# Interface changes in an antibody Fv against an archaeal TATA-box-binding protein

The surface covered by the binder is one face of a β-sheet together with the loops beside it. It offers hydrophobic strand residues, a cluster of positively charged side chains, and a loop with an aromatic tip. The target is the TATA-box-binding protein of Hadesarchaea archaeon, a member of the family that recognizes promoter DNA. The binder is an antibody Fv. The structures and the outcomes of all changes are computational predictions, scored on modelled interfaces and not measured by experiment.

Target sequence: MVVSVTYEGTKFNLEKLATIDGTRYDSENFPGVVYKSELPRAAFLIFSSGKMNCVGVKSIEDAKLAIKRLTRKLRPAW

Starting design, the first template: VH: EVHLQQSGPELVKPGASVKMSCKTSGYDILEYSMHWMKQSHGKSLEWIGGIYAVYGYGTYNQKFKVRATLTVGRSSSTAYMDLRSLTSEDSAVYYCVRGELPGDYGLDVWGAGTTVTVSS VL: DIVLTQSPGSLTVSLGQRATISCRASESKRNGWSNDVHWYQQKPGQSPKLLIYRASNLAFGIPARFNGSGSGTDFALTINPVEADDVATYFCQQSYNFIETFGGGTKLEIK

Numbering is sequential along each chain. At the start, heavy-chain Val54 and Leu101 met target Val55 on the sheet, while heavy-chain Glu100 and Asp104 formed salt bridges with target Arg41 and Lys36. Light-chain Phe98 sat among target Arg24, Tyr25, Asp26, Phe30 and Val34. Each candidate was compared with the template of the moment, and replaced it only if it ranked higher.

## 1. Heavy-chain Y105W; light-chain W33Q

Candidate 1, with one change in CDR-H3 and one in CDR-L1, ranked level with the template, which was kept. Heavy-chain Trp105 still lay against target Lys36, as Tyr105 had. Light-chain Trp33 had covered target Gly22, Thr23, Arg24 and Val34, and its side chain had hydrogen-bonded to the backbone of Thr23; Gln33 held no stable contact. The contacts do not explain why so large a loss left the ranking unchanged.

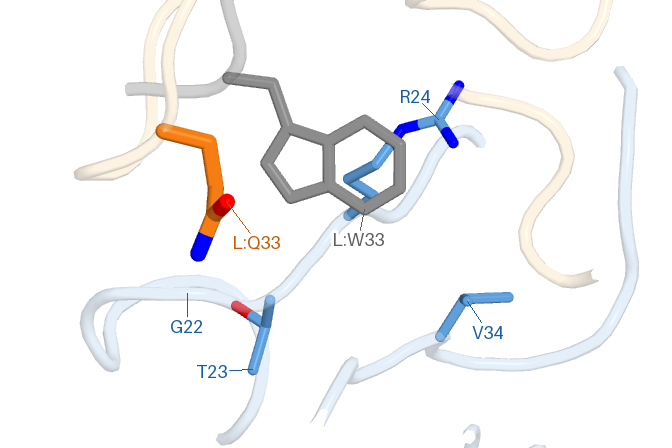
Close-up of light-chain W33Q with target Gly22, Thr23, Arg24 and Val34; the old side chain is gray, the new one orange and the target blue. The close-ups each come from a single predicted structure, whose polar contacts are dashed; the discussion ignores those that don't recur across predictions.

## 2. Light-chain K29W, S95Q, N97L and F98I

Computed binding went down for this four-change candidate, and the template stayed. Light-chain Asn97 had hydrogen-bonded to target Asp26; Leu97 instead touched Arg24 and Val34. Ile98 kept only Phe30 of the five residues Phe98 had met. Trp29 replaced a lysine near target Arg24 and lay against that arginine, while Gln95 made no lasting contact. The whole pose also shifted, moving the salt bridge to target Arg41 from heavy-chain Glu100 to Asp104. A likely reason for the drop is the smaller, non-aromatic side chain at 98, though the four changes cannot be separated.

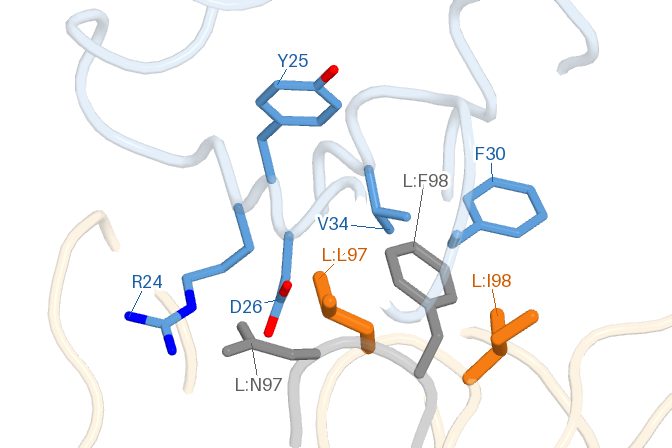
Close-up of light-chain F98I and N97L, with the old binder laid onto the new pose, near target Arg24, Tyr25, Asp26, Phe30 and Val34.

## 3. Heavy-chain E31D and P102Q; light-chain K29D and I99R

Candidate 3 ranked far lower, and the template was retained. The prediction did not settle on a dependable complex, so no new contacts can be read. In the template, the heavy-chain Glu31 side chain hydrogen-bonded to the backbone of target Met1, Pro102 lay against Val34 and Lys36, and light-chain Ile99 met Asn29. Light-chain Lys29 sat near target Arg24, a pairing of like charges. Which change did the damage is unknown.

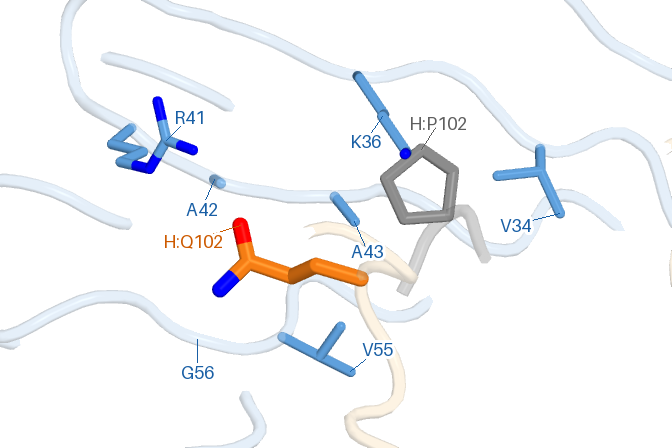
Close-up of heavy-chain P102Q with target Val34, Lys36, Arg41, Ala42, Ala43, Val55 and Gly56.

## 4. Heavy-chain G103E

This single change in CDR-H3 ranked higher, and G103E was carried into the new template. Gly103 had only grazed target Arg24, and Glu103 itself gained no stable contact. Around it, however, heavy-chain Asp104 formed a salt bridge with Arg24, and the light-chain Gly32 backbone hydrogen-bonded to the same arginine. Light-chain Trp33 gave up Gly22, Thr23 and Val34. The added negative charge probably suits this positively charged part of the target, even without a direct partner.

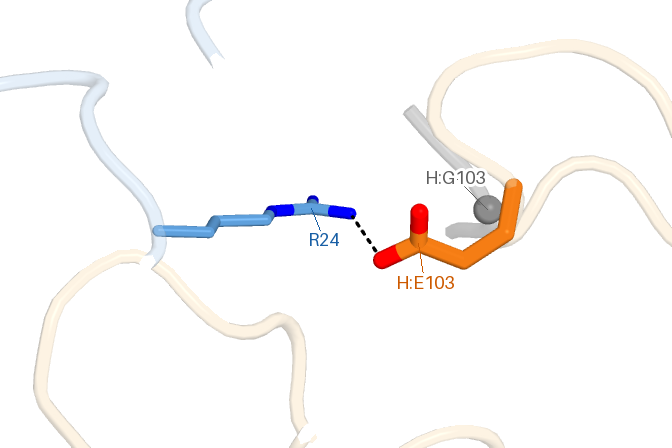
Close-up of heavy-chain G103E with target Arg24.

## 5. Heavy-chain Y55H and E100W; light-chain G32D and R54K

Candidate 5 ranked lower than the template, which did not change. Heavy-chain His55 touched target Phe30 as well as Phe47, so contact there did not shrink. Trp100, though, lost the salt bridge Glu100 had made with Arg41, and the Asp104 bridge to Arg24 disappeared too. Light-chain Asp32 exchanged a backbone hydrogen bond with Arg24 for a side-chain bond to the backbone of Gly22. Lys54 kept a positive charge near target Lys36. Losing acidic partners for the target's arginines plausibly contributed.

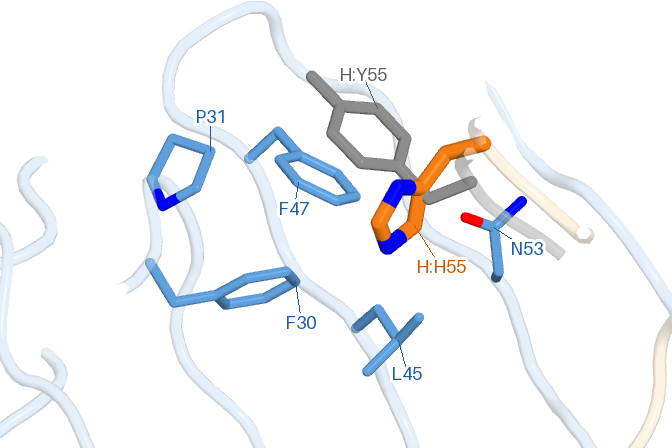
Close-up of heavy-chain Y55H with target Phe30, Pro31, Leu45, Phe47 and Asn53.

## 6. Heavy-chain Y57F, P102A and Y105E; light-chain F98H

With these four changes the candidate ranked far below the template, which stayed in place. No reliable pose emerged. Light-chain Phe98 had the broadest contact at stake, spanning target Arg24, Tyr25, Asp26, Asn29, Phe30 and Val34. Heavy-chain Tyr57 had met Phe30 and Pro31, Pro102 had met Lys36, and Tyr105 had no stable contact to lose. A smaller, more polar histidine may fill the Phe98 site poorly, but the set does not isolate it.

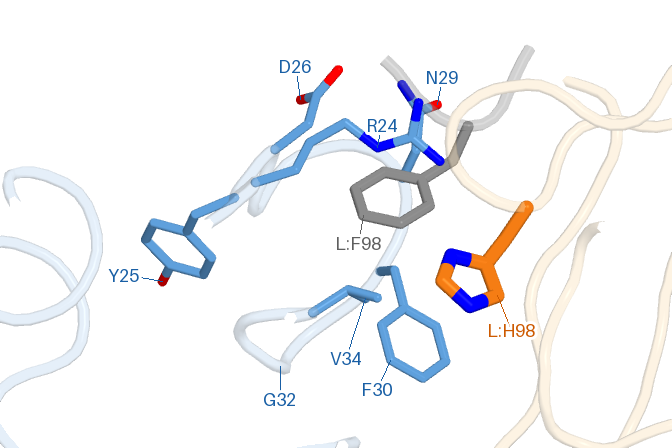
Close-up of light-chain F98H with target Arg24, Tyr25, Asp26, Asn29, Phe30, Gly32 and Val34.

## 7. Heavy-chain V54I, P102V, E103G and Y105W

Computed binding fell for candidate 7, so the template held. The contacts had mostly grown: Val102 reached target Arg24, Val34 and Lys36, Trp105 lay against Lys36 and Arg41, and Ile54 kept Val54's neighbors, Val2 and Asn53. The light-chain Gly32 backbone bond to Arg24 was lost. The candidate also removed the negative charge at heavy-chain 103, which may have outweighed the gains, although three other changes came with it.

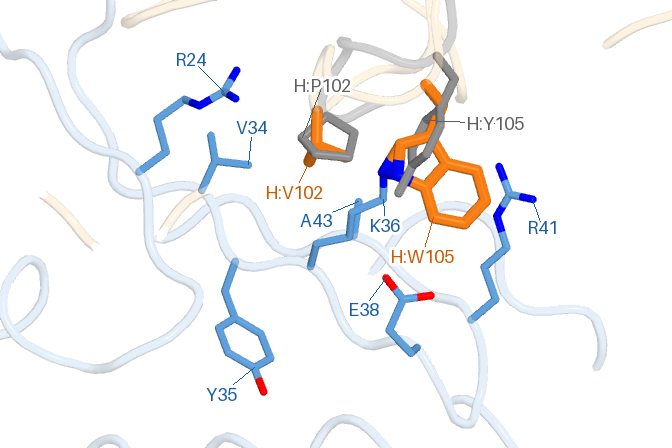
Close-up of heavy-chain P102V and Y105W with target Arg24, Val34, Tyr35, Lys36, Glu38, Arg41 and Ala43.

## 8. Heavy-chain G58A, P102V, E103D and Y105W

This candidate also ranked lower, and nothing was carried forward. Unlike Glu103, heavy-chain Asp103 formed salt bridges with target Lys36 and Arg41. Val102 kept Lys36 and added Ala43, Trp105 only brushed Arg41, and position 58 was without stable contact before and after. These contacts look favorable on paper and do not account for the result.

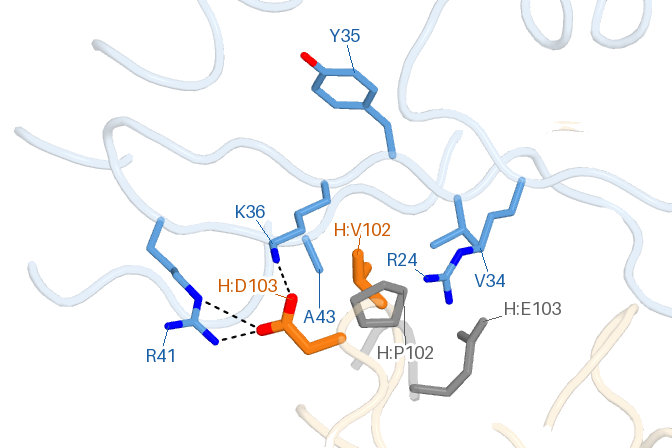
Close-up of heavy-chain P102V and E103D with target Arg24, Val34, Tyr35, Lys36, Arg41 and Ala43.

## 9. Heavy-chain P102F; light-chain R54I, F98D and I99V

Candidate 9 fell far below the template, which remained. Its predicted complex was too uncertain to interpret. Before the changes, heavy-chain Pro102 touched target Lys36, light-chain Ile99 touched Asn29, and Arg54 placed a positive charge near Lys36. Phe98 sat in its broad site around Phe30. Aspartate there would swap an aromatic side chain for a small charged one, a plausible but unisolated cause.

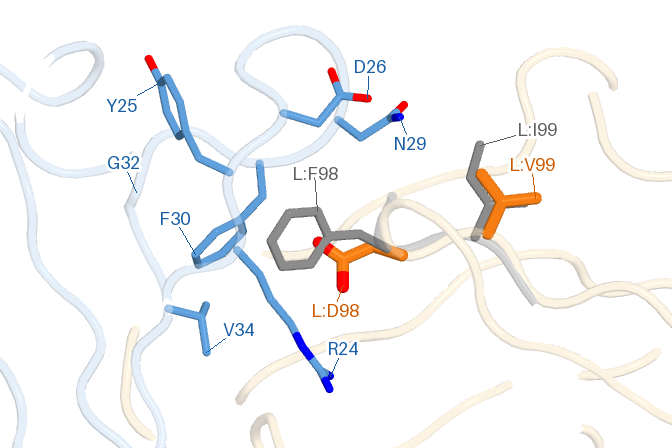
Close-up of light-chain F98D and I99V, with the variant laid onto the earlier design's pose, near target Arg24, Tyr25, Asp26, Asn29, Phe30, Gly32 and Val34.

## 10. Heavy-chain L101Y; light-chain F98I

The pair ranked far lower, leaving the template as it was. Again the model gave no trustworthy arrangement. Heavy-chain Leu101 had made slight contact with target Ala43 and Val55, whereas light-chain Phe98 had held its six-residue site. Either the bulkier tyrosine or the loss of the aromatic ring at 98 could be responsible.

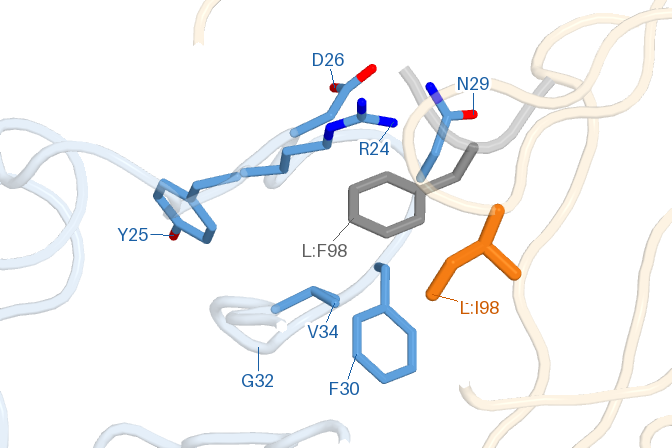
Close-up of light-chain F98I with target Arg24, Tyr25, Asp26, Asn29, Phe30, Gly32 and Val34.

## 11. Heavy-chain L101W; light-chain N97Y

Computed binding dropped sharply for candidate 11, and the template was kept. The complex could not be placed with confidence. Light-chain Asn97 had hydrogen-bonded to target Asp26 through its side chain and to Asn29 through its backbone. Heavy-chain Leu101 had only light contact with Ala43 and Val55. Both replacements are much larger, so crowding is a possible cause at either position.

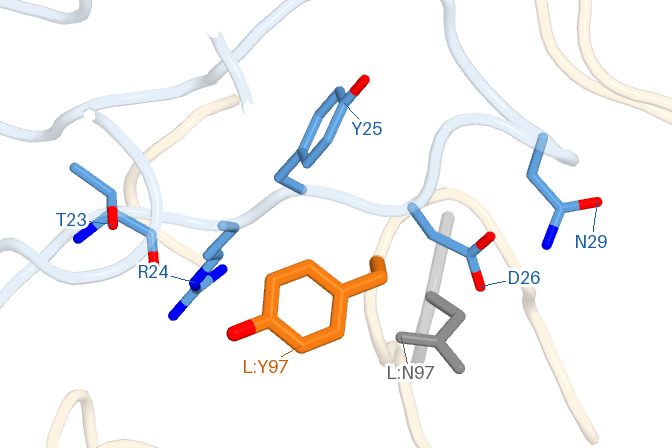
Close-up of light-chain N97Y, with the variant laid onto the earlier design's pose, near target Thr23, Arg24, Tyr25, Asp26 and Asn29.

## 12. Heavy-chain Y52L; light-chain F98Y

Candidate 12 ranked far lower as well, and the template stood. The prediction yielded no firm pose. Heavy-chain Tyr52 and light-chain Phe98 had both met target Phe30, one from each chain. Leu52 removed an aromatic ring, while Tyr98 kept one and added a hydroxyl group. The effects of the two changes cannot be told apart.

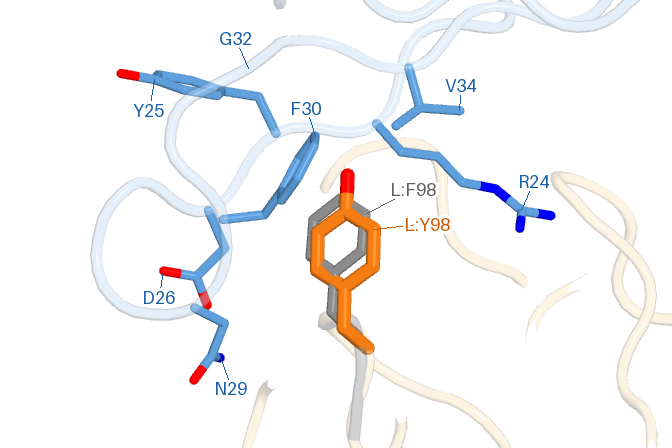
Close-up of light-chain F98Y with target Arg24, Tyr25, Asp26, Asn29, Phe30, Gly32 and Val34.

## 13. Heavy-chain E31W and V54S

This heavy-chain pair ranked far below the template, which was not replaced. No confident complex was found. The Glu31 side chain had hydrogen-bonded to the backbone of target Met1, and Val54 had lain against Val2 and Asn53. Tryptophan cannot reproduce the acidic group, and serine is more polar than valine; either may have hurt.

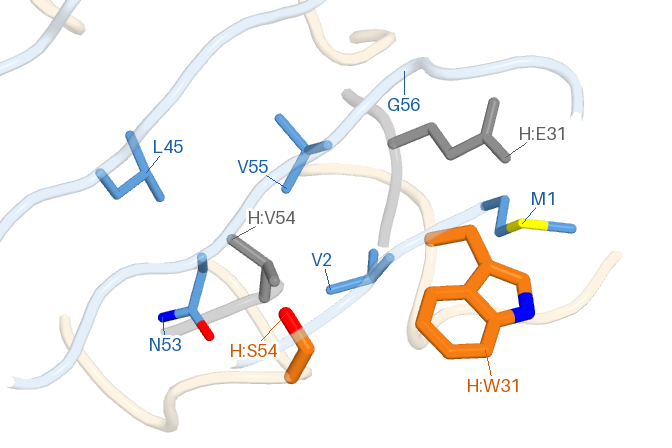
Close-up of heavy-chain E31W and V54S with target Met1, Val2, Leu45, Asn53, Val55 and Gly56.

## 14. Heavy-chain Y105S

Alone, this CDR-H3 change ranked lower, so Tyr105 was kept. Ser105 gained a hydrogen bond to target Arg41, where Tyr105 had made no stable contact. Meanwhile heavy-chain Asp104 switched its salt bridge from Arg24 to Arg41, and Thr59 lost both its contact with Asn29 and its side-chain bond to that residue's backbone. The new bond apparently did not repay the losses elsewhere.

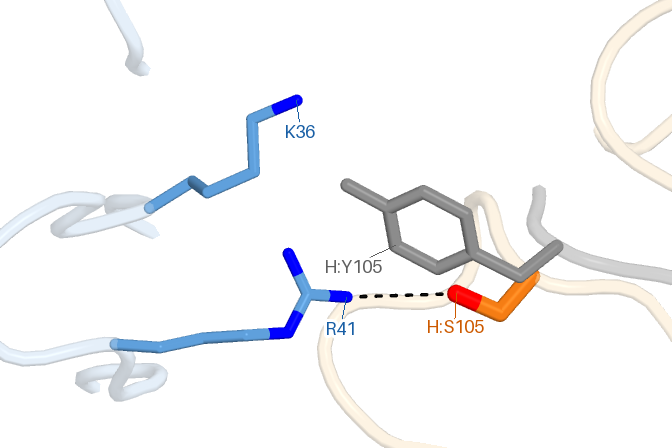
Close-up of heavy-chain Y105S with target Lys36 and Arg41.

## 15. Heavy-chain L101I; light-chain W33N

Candidate 15 ranked far higher, and both changes entered the template. Heavy-chain Ile101 lay against target Ala43, and its backbone hydrogen-bonded to Lys36; Leu101 had made only slight contact. Light-chain Asn33 kept Trp33's contact with Arg24 and added a hydrogen bond. Heavy-chain Tyr55 also reached Phe30 and Pro31, and Glu100 gained a salt bridge with Lys36. The gain fits better use of the target's basic residues, but it cannot be assigned to one change.

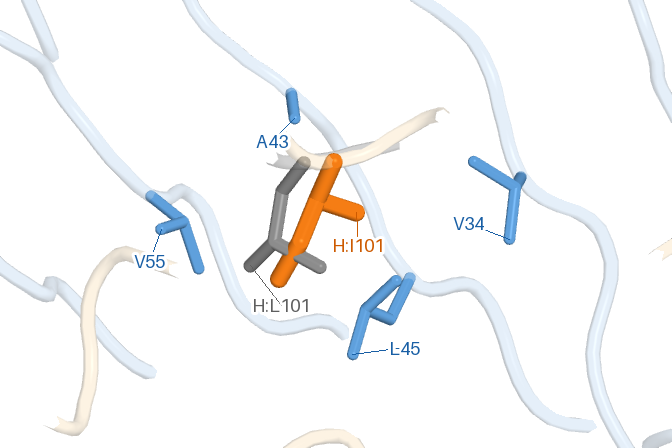
Close-up of heavy-chain L101I with target Val34, Ala43, Leu45 and Val55.

## 16. Heavy-chain Y57G

Removing this CDR-H2 side chain left the ranking essentially unchanged, and the template kept Tyr57. The tyrosine had touched target Phe30 and Pro31; Gly57 retained only a trace of contact with Phe30. Since this was the sole change, the aromatic ring at 57 appears to contribute little to computed binding.

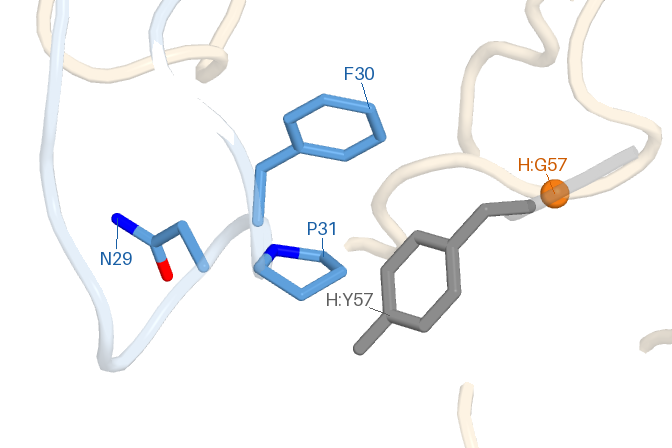
Close-up of heavy-chain Y57G with target Asn29, Phe30 and Pro31.

## 17. Heavy-chain E31D and Y57H; light-chain N33W and N97R

This four-change candidate ranked higher and became the template. The heavy-chain Asp31 side chain hydrogen-bonded to the backbones of target Met1 and Gly56, where Glu31 had reached only Met1. His57 had no stable contact. Light-chain Trp33 gave up Asn33's hydrogen bond to Arg24 but touched both Arg24 and Tyr25. Arg97 kept the contact with Asp26 and the backbone bond to Asn29. Its positive charge should suit Asp26, although the changes were not tested singly.

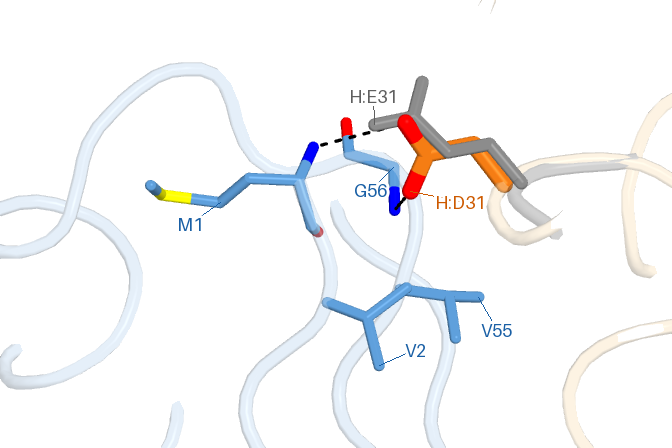
Close-up of heavy-chain E31D with target Met1, Val2, Val55 and Gly56.

## 18. Heavy-chain T59A, P102V and Y105K; light-chain G32F

Candidate 18 ranked lower, and its changes were dropped. Heavy-chain Ala59 could not make Thr59's side-chain bond to the backbone of target Asn29. Val102 left Arg24, Val34 and Lys36 for Arg41 and Ala42, and Lys105 lost Tyr105's contact with Arg41. Light-chain Phe32 preserved the backbone bond to Arg24 and added Gly22. Glu103 gained a salt bridge with Arg41 as Glu100 lost its own. A lysine facing a basic region is one plausible weakness.

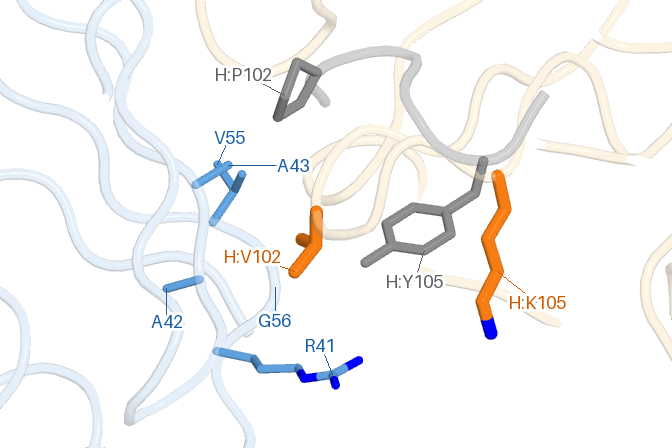
Close-up of heavy-chain P102V and Y105K, with the old binder laid onto the new pose, near target Arg41, Ala42, Ala43, Val55 and Gly56.

## The best design

Candidate 17 ranked highest overall, far above the starting design, with a confidently predicted interface. Relative to the start it carries heavy-chain E31D, Y57H, L101I and G103E, and light-chain N97R; light-chain position 33 is tryptophan again.

Final sequence: VH: EVHLQQSGPELVKPGASVKMSCKTSGYDILDYSMHWMKQSHGKSLEWIGGIYAVYGHGTYNQKFKVRATLTVGRSSSTAYMDLRSLTSEDSAVYYCVRGEIPEDYGLDVWGAGTTVTVSS VL: DIVLTQSPGSLTVSLGQRATISCRASESKRNGWSNDVHWYQQKPGQSPKLLIYRASNLAFGIPARFNGSGSGTDFALTINPVEADDVATYFCQQSYRFIETFGGGTKLEIK

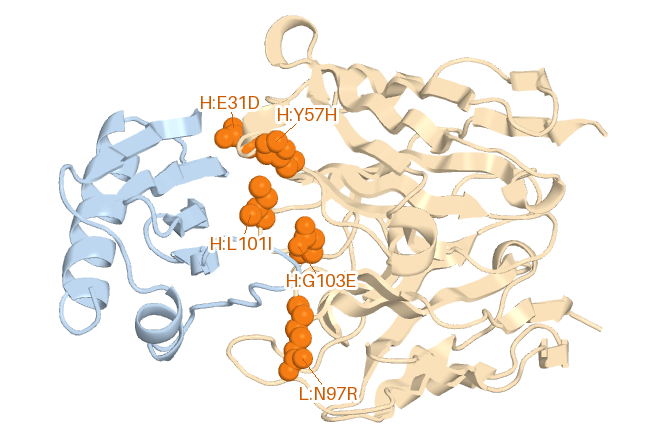
The whole final complex, with the target pale blue, the binder pale orange, and the side chains that differ from the start shown as orange spheres.

## What this target wants from a binder

The predictions favor acidic side chains in CDR-H3 facing target Arg24, Lys36 and Arg41. Glu103 has the clearest support, since it ranked higher as a single change; Glu100 and Asp104 supply the salt bridges. Aspartate at 103 made bridges of its own, yet came in a lower-ranked set, so more direct contacts do not guarantee a better ranking.

On the sheet, the predictions favor compact hydrophobic residues: heavy-chain Val54 near target Val2 and Val55, and Ile101 against Ala43. Tyrosine and tryptophan at 101 appeared only in candidates that ranked far lower. Pro102 is best kept, because glutamine, alanine, valine and phenylalanine all came in losing sets, though never alone. Tyr105 is preferred over serine, which lost on its own. At the sheet's edge, a short acidic side chain at heavy-chain 31 can bond to the backbones of Met1 and Gly56.

Around target Phe30, aromatic residues suit light-chain 98 and heavy-chain 52 and 55. Every replacement of Phe98 (isoleucine, histidine, aspartate or tyrosine) sat in a losing candidate, always with other changes. Heavy-chain Thr59 seems worth keeping for its bond to Asn29, and asparagine or arginine looks suitable at light-chain 97 beside Asp26. Heavy-chain 57 and light-chain 33 appear more tolerant and offer room to vary. The main things to avoid are removing the acidic groups that face the basic patch, placing new positive charge there, and disturbing Phe98.